# Reshaping a nanobody against a MazZ domain protein

The target was a dATP/dGTP diphosphohydrolase MazZ domain-containing protein from Gammaproteobacteria.

Target sequence, possibly one domain of the protein: MMREDTYPGLEADDFGGMTPIGNTIRDAWAFGLLPEGETCGGWTLRALQRVHEQVVAVWEDCEYDTARLPAEWRAAHERIHMAAIARALELGWKPEERELPPVPKPGGRD

Starting nanobody, numbered sequentially along the chain: DVQLVESGGGSVQAGGSLRLSCAASGRTDPNVTDAWFRQAPGKEREFVVAIADSTDRKSYADSVKGRFTISVDNAKDTVYLQMNSLKPEDTAVYYCAAYEPASAYSAFDRYWGLGTQVTVSS

Predicted complex (target, then binder):
Amino acid sequence: MMREDTYPGLEADDFGGMTPIGNTIRDAWAFGLLPEGETCGGWTLRALQRVHEQVVAVWEDCEYDTARLPAEWRAAHERIHMAAIARALELGWKPEERELPPVPKPGGRD
Amino acid sequence: DVQLVESGGGSVQAGGSLRLSCAASGRTDPNVTDAWFRQAPGKEREFVVAIADSTDRKSYADSVKGRFTISVDNAKDTVYLQMNSLKPEDTAVYYCAAYEPASAYSAFDRYWGLGTQVTVSS
């Protein structure tokens, strides 16, 4: 029997979650899909994939534009994201100066 | 859109104090993360301190804890760095940075100031 891979939790993730899974968790907080503060430690990657699908559905509904989010969700998203950046910088995160992709991703800058 | 201008740099003897200011213009969202970085000649730019304005969460590099304090005056859109007990190792160009929410999907915009020189003589 193979053990399913599990997520170690947001605080154990790189730089407090400056990763695709960490972004999904924080978006899920902002959109009310998870209670804020849920770090998802010990969750299976399949369970996190389901959360990711719900998060993507929200972004698709707003055409990946934060200005189209409901006001409460936009405010929470901004607050949560900026706090995450401050924590990541403390942990030594150096956001790469990315070469701009040939076609910029929605929300994929820095 | 956002412009950052540092001021308050200068020369001081070891043990002295300086207060740096970073005036922001063009800022439309008070929910930002402000930070200071520094770069000594021949070295990589390094993190000094950050503050998430909405939560007042402050984060300091170990090398400056207890000596440096970040604060923000939202009414003046100005970020301050109070530097006490300065050491020659603090000699560097200090840059302020601002991280603001972008209009798109989990993105942020980052802005840098032009820098202000701090020189600490022994």

All structures and effects on binding described here were computed, and none was measured in a laboratory.

## The CDR1 and CDR3 loops

The first mutant carried Pro101Leu in the binder's CDR3. The starting design, its parent, had no reliable placement on the target, so the proline's contacts were unknown. According to the prediction, the mutant bound worse than the parent. It could not be placed either, leaving no contacts to explain the loss.

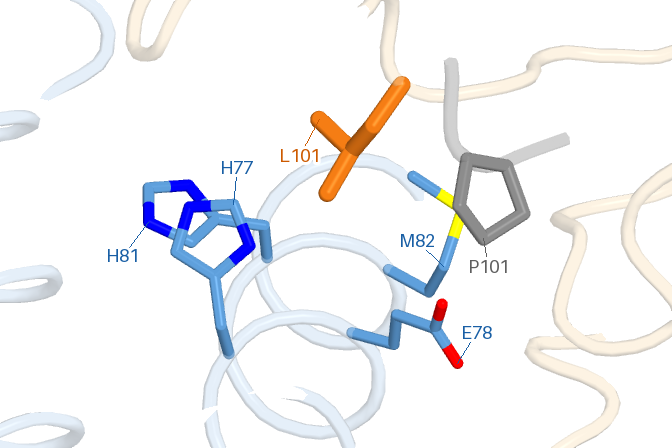
Pro101Leu is shown with target His77, Glu78, His81 and Met82, with the old side chain gray, the new one orange and target residues blue. Here and below, any dashes link polar atoms that lie close in one sampled model; the discussion ignores those that don't recur across predictions.

The next mutant combined Asn31Tyr in CDR1 with Glu100Asp, Tyr105Val and Asp109Tyr in CDR3, again at positions without known partners. Once these changes were in the sequence, predicted affinity was lower. The pose remained uncertain, no single change could be blamed, and the starting design stayed the parent.

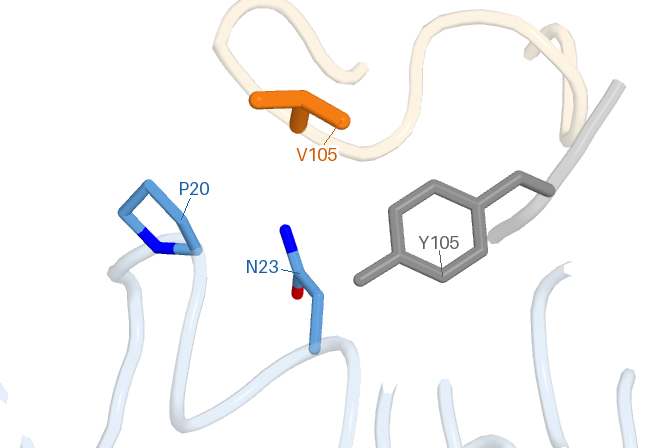
Tyr105Val is shown with target Pro20 and Asn23, with the old binder laid onto the new pose.

Thr33Val in CDR1 came with Tyr99Phe, Ala104Arg and Ser106Thr in CDR3, none of whose old residues had assignable contacts. My read of the prediction: probably a gain in affinity. This mutant took a defined pose and became the parent. Val33 lay against target Met82 and Ile85, and Phe99 against target Ile85, Trp93 and Pro95. Arg104 rested on target Val103, while Thr106 grazed that residue and target His77. The changes at 33 and 99 each removed a hydroxyl, which may have suited this hydrophobic patch, though neither was tested alone.

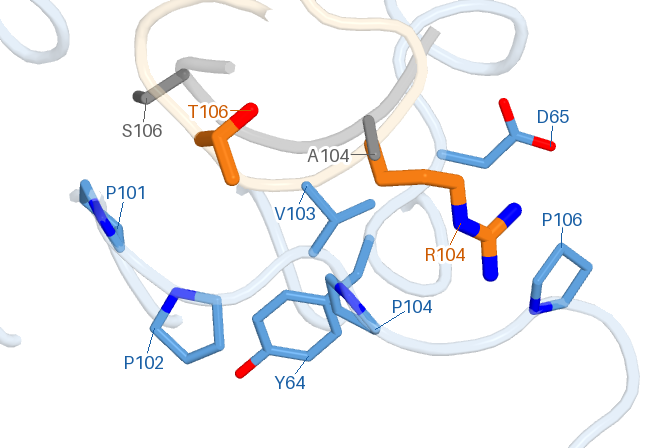
Ala104Arg and Ser106Thr are shown with target Tyr64, Asp65, Val103 and nearby prolines.

## CDR3 at target Thr66 and Pro95

Ser103Gly altered a CDR3 residue that hydrogen-bonded to target Thr66, including a bond between the two backbones. The variant was predicted to bind about as well as the parent, which was retained. Glycine kept one bond but lost the backbone pairing, and binder Ala102 lost its own bond to Thr66. As the pose shifted, Val33 moved from target Ile85 to Ala86, and framework Phe47 reached target Glu90. These gains and losses may have balanced.

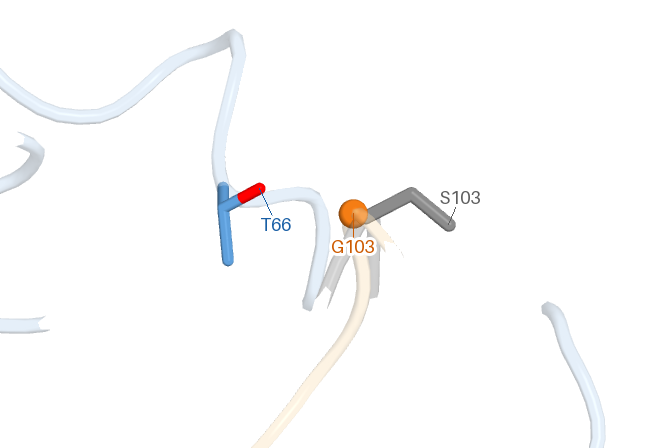
Ser103Gly is shown with target Thr66.

Ser59Asp in CDR2 was combined with Glu100Leu, Ala107Lys and Arg110Phe in CDR3. Ser59 had rested on target Glu90 and Ala107 on target His81, while Glu100 had brushed target Met82, and Arg110 the loop around target Pro95. With these changes, computed affinity was far lower, and the binder lost its defined pose. An aspartate facing Glu90 could have been repelled, and lysine could have crowded His81, but the combination isolated neither effect.

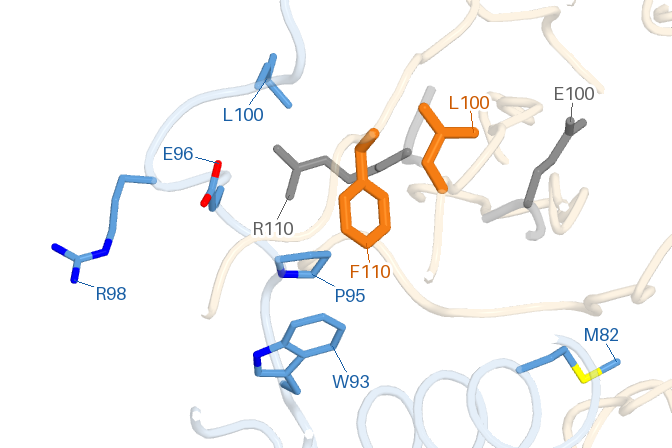
Arg110Phe and Glu100Leu are shown with target Met82, Trp93, Pro95, Glu96, Arg98 and Leu100.

Arg110Leu on its own replaced the arginine that had skimmed target Pro95, Glu96, Arg98 and Leu100. I read the prediction as a probable gain in affinity, and the change was carried forward. Leucine settled against Pro95, and binder Tyr105 picked up target Pro106. A compact hydrocarbon side chain probably matched the proline ring better than a long, charged one.

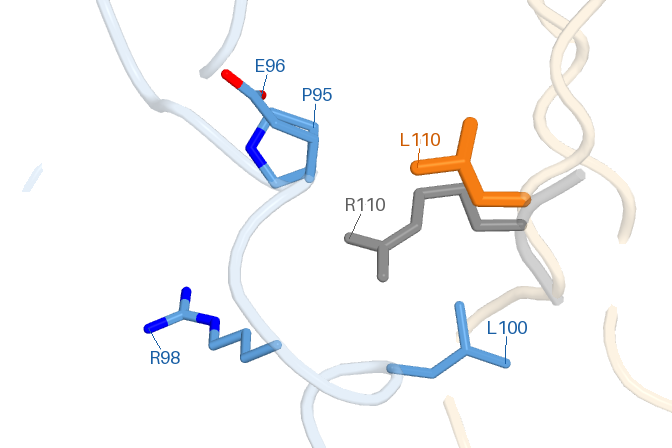
Arg110Leu is shown with target Pro95, Glu96, Arg98 and Leu100.

## Along the target helix from His77 to Glu90

Pro101His changed a CDR3 proline that now sat against target Glu78 and Met82. According to the prediction, this variant bound worse than the parent. Histidine contacted target His77 and Glu78 and hydrogen-bonded to His77, but the pose shifted and binder Tyr105 left target Val103 and Pro106. The new bond apparently did not repay the disruption. Since leucine had also fared worse here, proline's rigid backbone may have helped shape the loop.

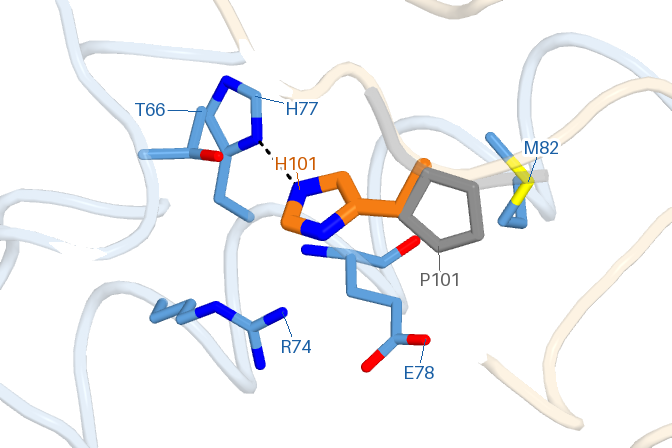
Pro101His is shown with target Thr66, Arg74, His77, Glu78 and Met82.

Val33Tyr put an aromatic ring where the CDR1 valine had touched target Met82. Once tyrosine was in the sequence, modelled affinity was far lower. No dependable pose remained. The likeliest explanation was that the space against the helix could hold valine but not a much larger side chain.

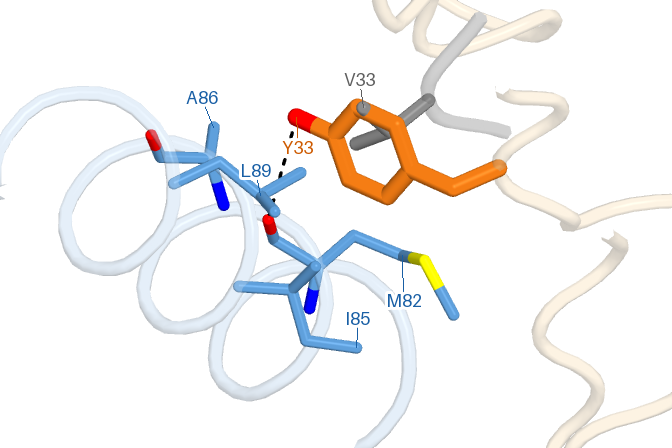
Val33Tyr is shown with target Met82, Ile85, Ala86 and Leu89.

Another mutant joined Val33Ala, Phe99Gly, Ser103Arg and Leu110Phe. Val33 had touched target Met82, Phe99 had covered target Ile85, Leu89 and Pro95, Ser103 had bonded to target Thr66, and Leu110 had shared Pro95. My read of the computed result: probably a large loss in affinity. The binder could no longer be placed with confidence. Shrinking two hydrophobic side chains may have hollowed out the interface, although the other changes could have contributed.

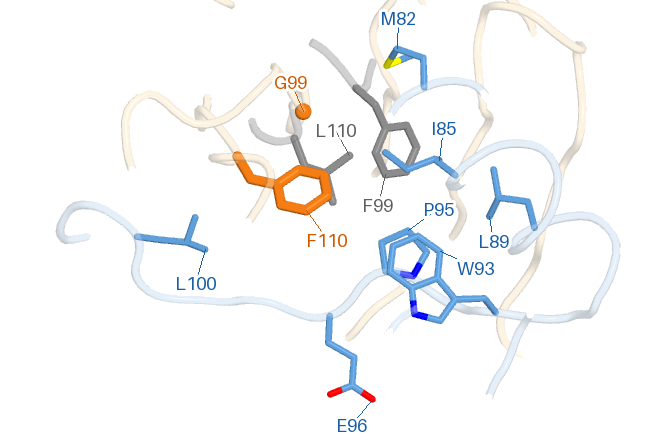
Leu110Phe and Phe99Gly are shown with target residues including Ile85, Leu89, Trp93 and Pro95.

Ser59Gly removed the CDR2 side chain that lay against target Glu90. Predicted binding was about the same as the parent's, and serine stayed. Glycine only grazed Glu90, while binder Phe47 gained contact with it and Tyr105 lost target Pro106. The serine side chain seemed to contribute little, or to be easily compensated for.

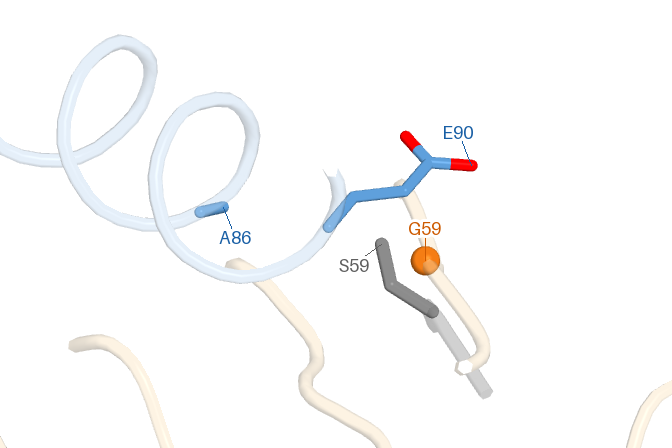
Ser59Gly is shown with target Ala86 and Glu90.

## The surface around target Ile85 and Ala86

Phe99Leu exchanged the CDR3 ring spanning target Ile85, Leu89 and Pro95 for a branched side chain. With leucine in place, expected affinity was far lower. Of those partners, it reached only Ile85. Elsewhere, Phe47 gained target Glu90 and Leu110 gained target Glu96, while Tyr105 lost target Pro106. Being hydrophobic was apparently not enough at position 99, where the ring's breadth let one residue bridge a helix and a loop.

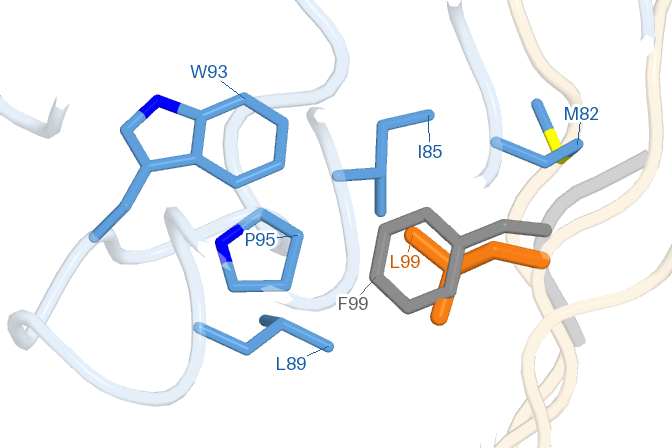
Phe99Leu is shown with target Met82, Ile85, Leu89, Trp93 and Pro95.

Pro101Ile, Tyr105Ser, Ala107Pro and Phe108Val were made together in CDR3. Pro101 had touched target Glu78 and Met82, Ala107 target His81, and Phe108 target Ile85 and Trp93. Tyr105 had paired backbones with target Tyr64 and lain against target Trp59, Tyr64, Val103, Lys105 and Pro106. I took the prediction to mean a probable steep fall in affinity. No trustworthy pose emerged. Relocating a proline could have distorted the loop, and valine could have left a gap at 108, but the causes could not be separated.

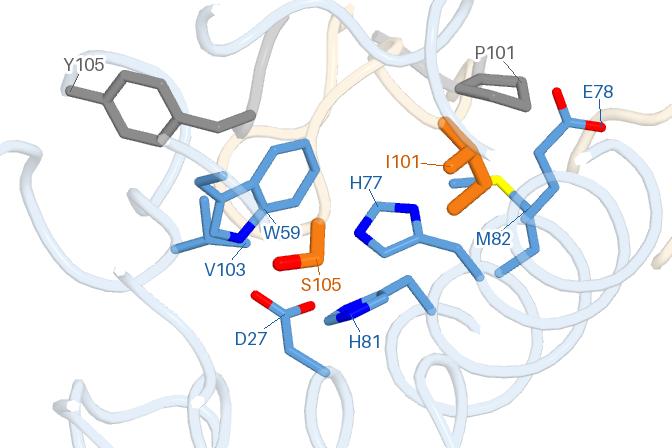
Tyr105Ser and Pro101Ile are shown laid onto the parent's pose, with target residues including Trp59, Glu78, Met82 and Val103.

Phe99Val again replaced the ring that covered target Ile85, Leu89 and Pro95. According to the prediction, the variant bound far worse than the parent. Valine touched target Met82 and Ile85 but missed Leu89 and Pro95. Binder Phe108 picked up Pro95 and Phe47 reached target Glu90, while Tyr105 lost target Pro106 and its backbone bond to target Tyr64. Like leucine, valine seemed too small to span the patch.

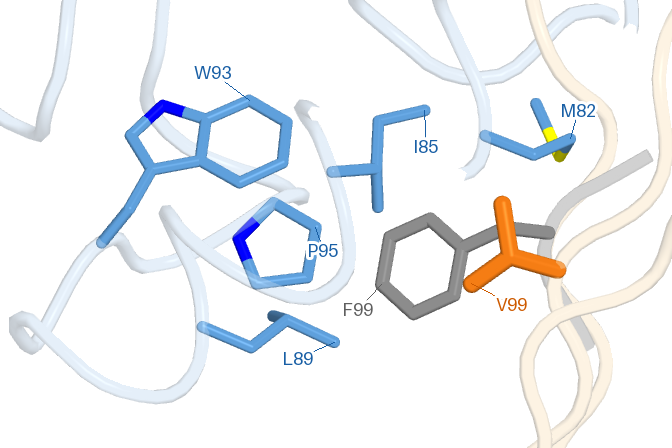
Phe99Val is shown with target Met82, Ile85, Leu89, Trp93 and Pro95.

Ala52Val enlarged a CDR2 residue that had no consistent contact with the target. Once valine was in the sequence, predicted affinity was higher, and this mutant became the parent. Val52 only brushed target Ala86, while Pro101 lost target Met82 and Tyr105 lost target Pro106. These contacts did not readily explain the gain, though valine may have filled space at the interface's edge.

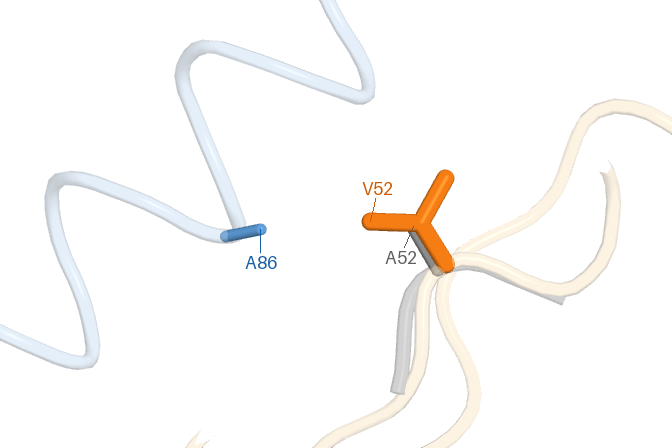
Ala52Val is shown with target Ala86.

## CDR3 between target Tyr64 and Trp93

Val32Leu in CDR1 accompanied Ser103Arg, Ala107Gln and Phe108Tyr. Val32 had grazed target Met82, Ser103 had bonded to target Thr66, Ala107 had touched target His81, and Phe108 had covered target Ile85, Trp93 and Leu100. My read of the prediction: probably a loss in affinity. Leu32 and Arg103 kept the old contacts, and Gln107 added a hydrogen bond to target Asn23. However, Tyr108 missed Leu100, and binder Asn31 lost its hydrogen bond to target Glu78. The bulkier residues may have disturbed the fit along the helix.

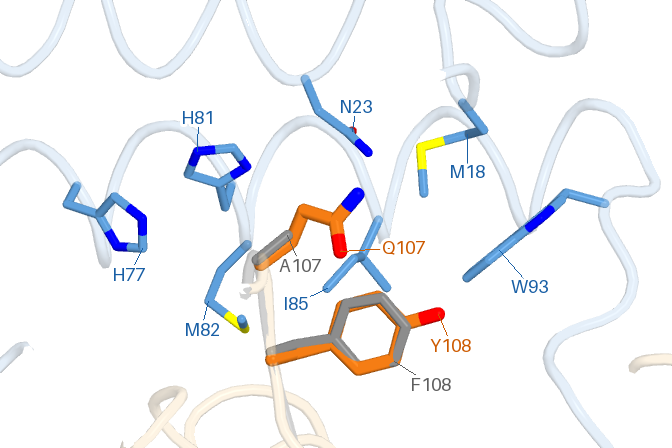
Phe108Tyr and Ala107Gln are shown with target residues including Asn23, His81, Ile85 and Trp93.

Phe99Leu, Pro101Tyr, Tyr105Ala and Phe108Trp redistributed the loop's aromatic rings. Phe99 had spanned target Ile85, Leu89, Trp93 and Pro95, with Phe108 alongside on target Ile85, Trp93 and Leu100. Pro101 had touched target Glu78, and Tyr105 target Trp59 and Tyr64. The mutant was predicted to bind far worse than the parent. In a shifted pose, Tyr101 made broad contact and hydrogen-bonded to target His77, Ala105 kept tyrosine's partners, and Trp108 traded target Leu100 for Met18. Leu99 held only Pro95. Given its earlier result alone, Phe99Leu was a plausible contributor.

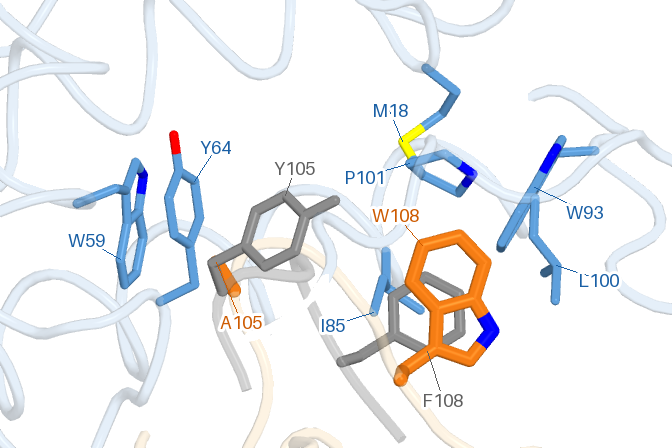
Phe108Trp and Tyr105Ala are shown with target residues including Met18, Trp59, Tyr64, Ile85 and Trp93.

Phe108Tyr alone added a hydroxyl to the ring lying on target Ile85, Trp93 and Leu100. With tyrosine in place, computed affinity was essentially unchanged, and the parent was kept. The ring still met Ile85 and Trp93 but no longer Leu100. That contact therefore seemed dispensable, and this change by itself was unlikely to explain the loss in the Ala107Gln-containing mutant.

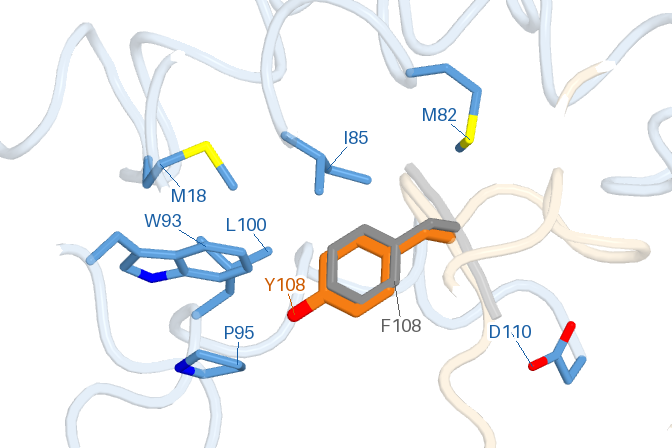
Phe108Tyr is shown with target residues including Ile85, Trp93, Pro95 and Leu100.

Ser103Glu and Tyr105Gly were then combined with Phe108Tyr. Ser103 had bonded to target Thr66, Tyr105 had rested on target Trp59 and Tyr64 while pairing backbones with the latter, and Phe108 had touched target Ile85, Trp93 and Leu100. My read of the modelled result: probably a gain in affinity. All three changes were kept. Glu103 preserved the Thr66 bonds, and Tyr108 stayed on Ile85 and Trp93. Gly105 gave up the side-chain packing but retained the Tyr64 bond and added a backbone bond to Thr66. Since Phe108Tyr alone had been neutral, the gain probably involved one or both other changes, perhaps through glycine letting the backbone fit more closely.

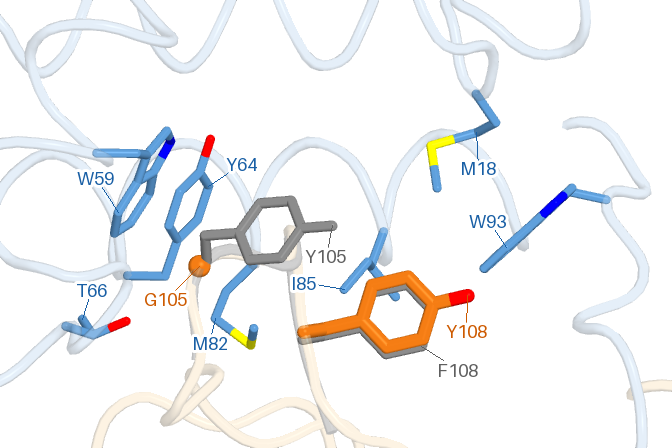
Phe108Tyr and Tyr105Gly are shown with target residues including Trp59, Tyr64, Thr66, Ile85 and Trp93.

## The interface as a whole

The best design carried Thr33Val, Ala52Val, Tyr99Phe, Ser103Glu, Ala104Arg, Tyr105Gly, Ser106Thr, Phe108Tyr and Arg110Leu. It was predicted to bind far better than the starting design, with moderate confidence in its interface.

Final sequence: DVQLVESGGGSVQAGGSLRLSCAASGRTDPNVVDAWFRQAPGKEREFVVAIVDSTDRKSYADSVKGRFTISVDNAKDTVYLQMNSLKPEDTAVYYCAAFEPAERGTAYDLYWGLGTQVTVSS

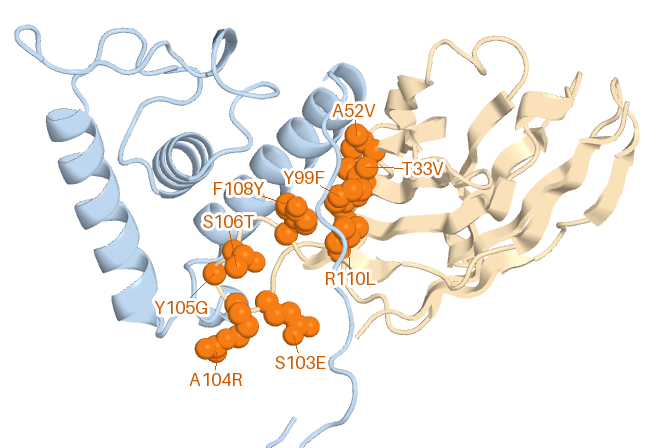
The final complex is shown with the target pale blue, the binder pale orange and the side chains that differ from the start as orange spheres.

The predictions favored a binder that covered the hydrophobic surface formed by target Met82, Ile85, Leu89, Trp93 and Pro95. The preferred side chains were a compact valine at 33, a broad phenylalanine at 99, phenylalanine or tyrosine at 108, and leucine at 110, with valine at 52 nearby. Framework Phe37 and Phe47 completed the cover, on Pro95 and Leu89 respectively.

Beside this patch, the favored design hydrogen-bonded to target Tyr64 and Thr66 through the backbone of binder residues 102, 103 and 105, where loop shape seemed to matter more than side-chain bulk. Binder Asn31 and Ser59 hydrogen-bonded to target Glu78 and Glu90 respectively, and binder Glu44 formed a salt bridge with target Lys94.

The predictions argued against shrinking Phe99, putting a bulky ring at 33 or replacing Pro101. Replacing Ala107 also fared poorly, though only combinations tested it. New hydrogen bonds were not enough to raise predicted affinity when the fit along the target helix was disturbed.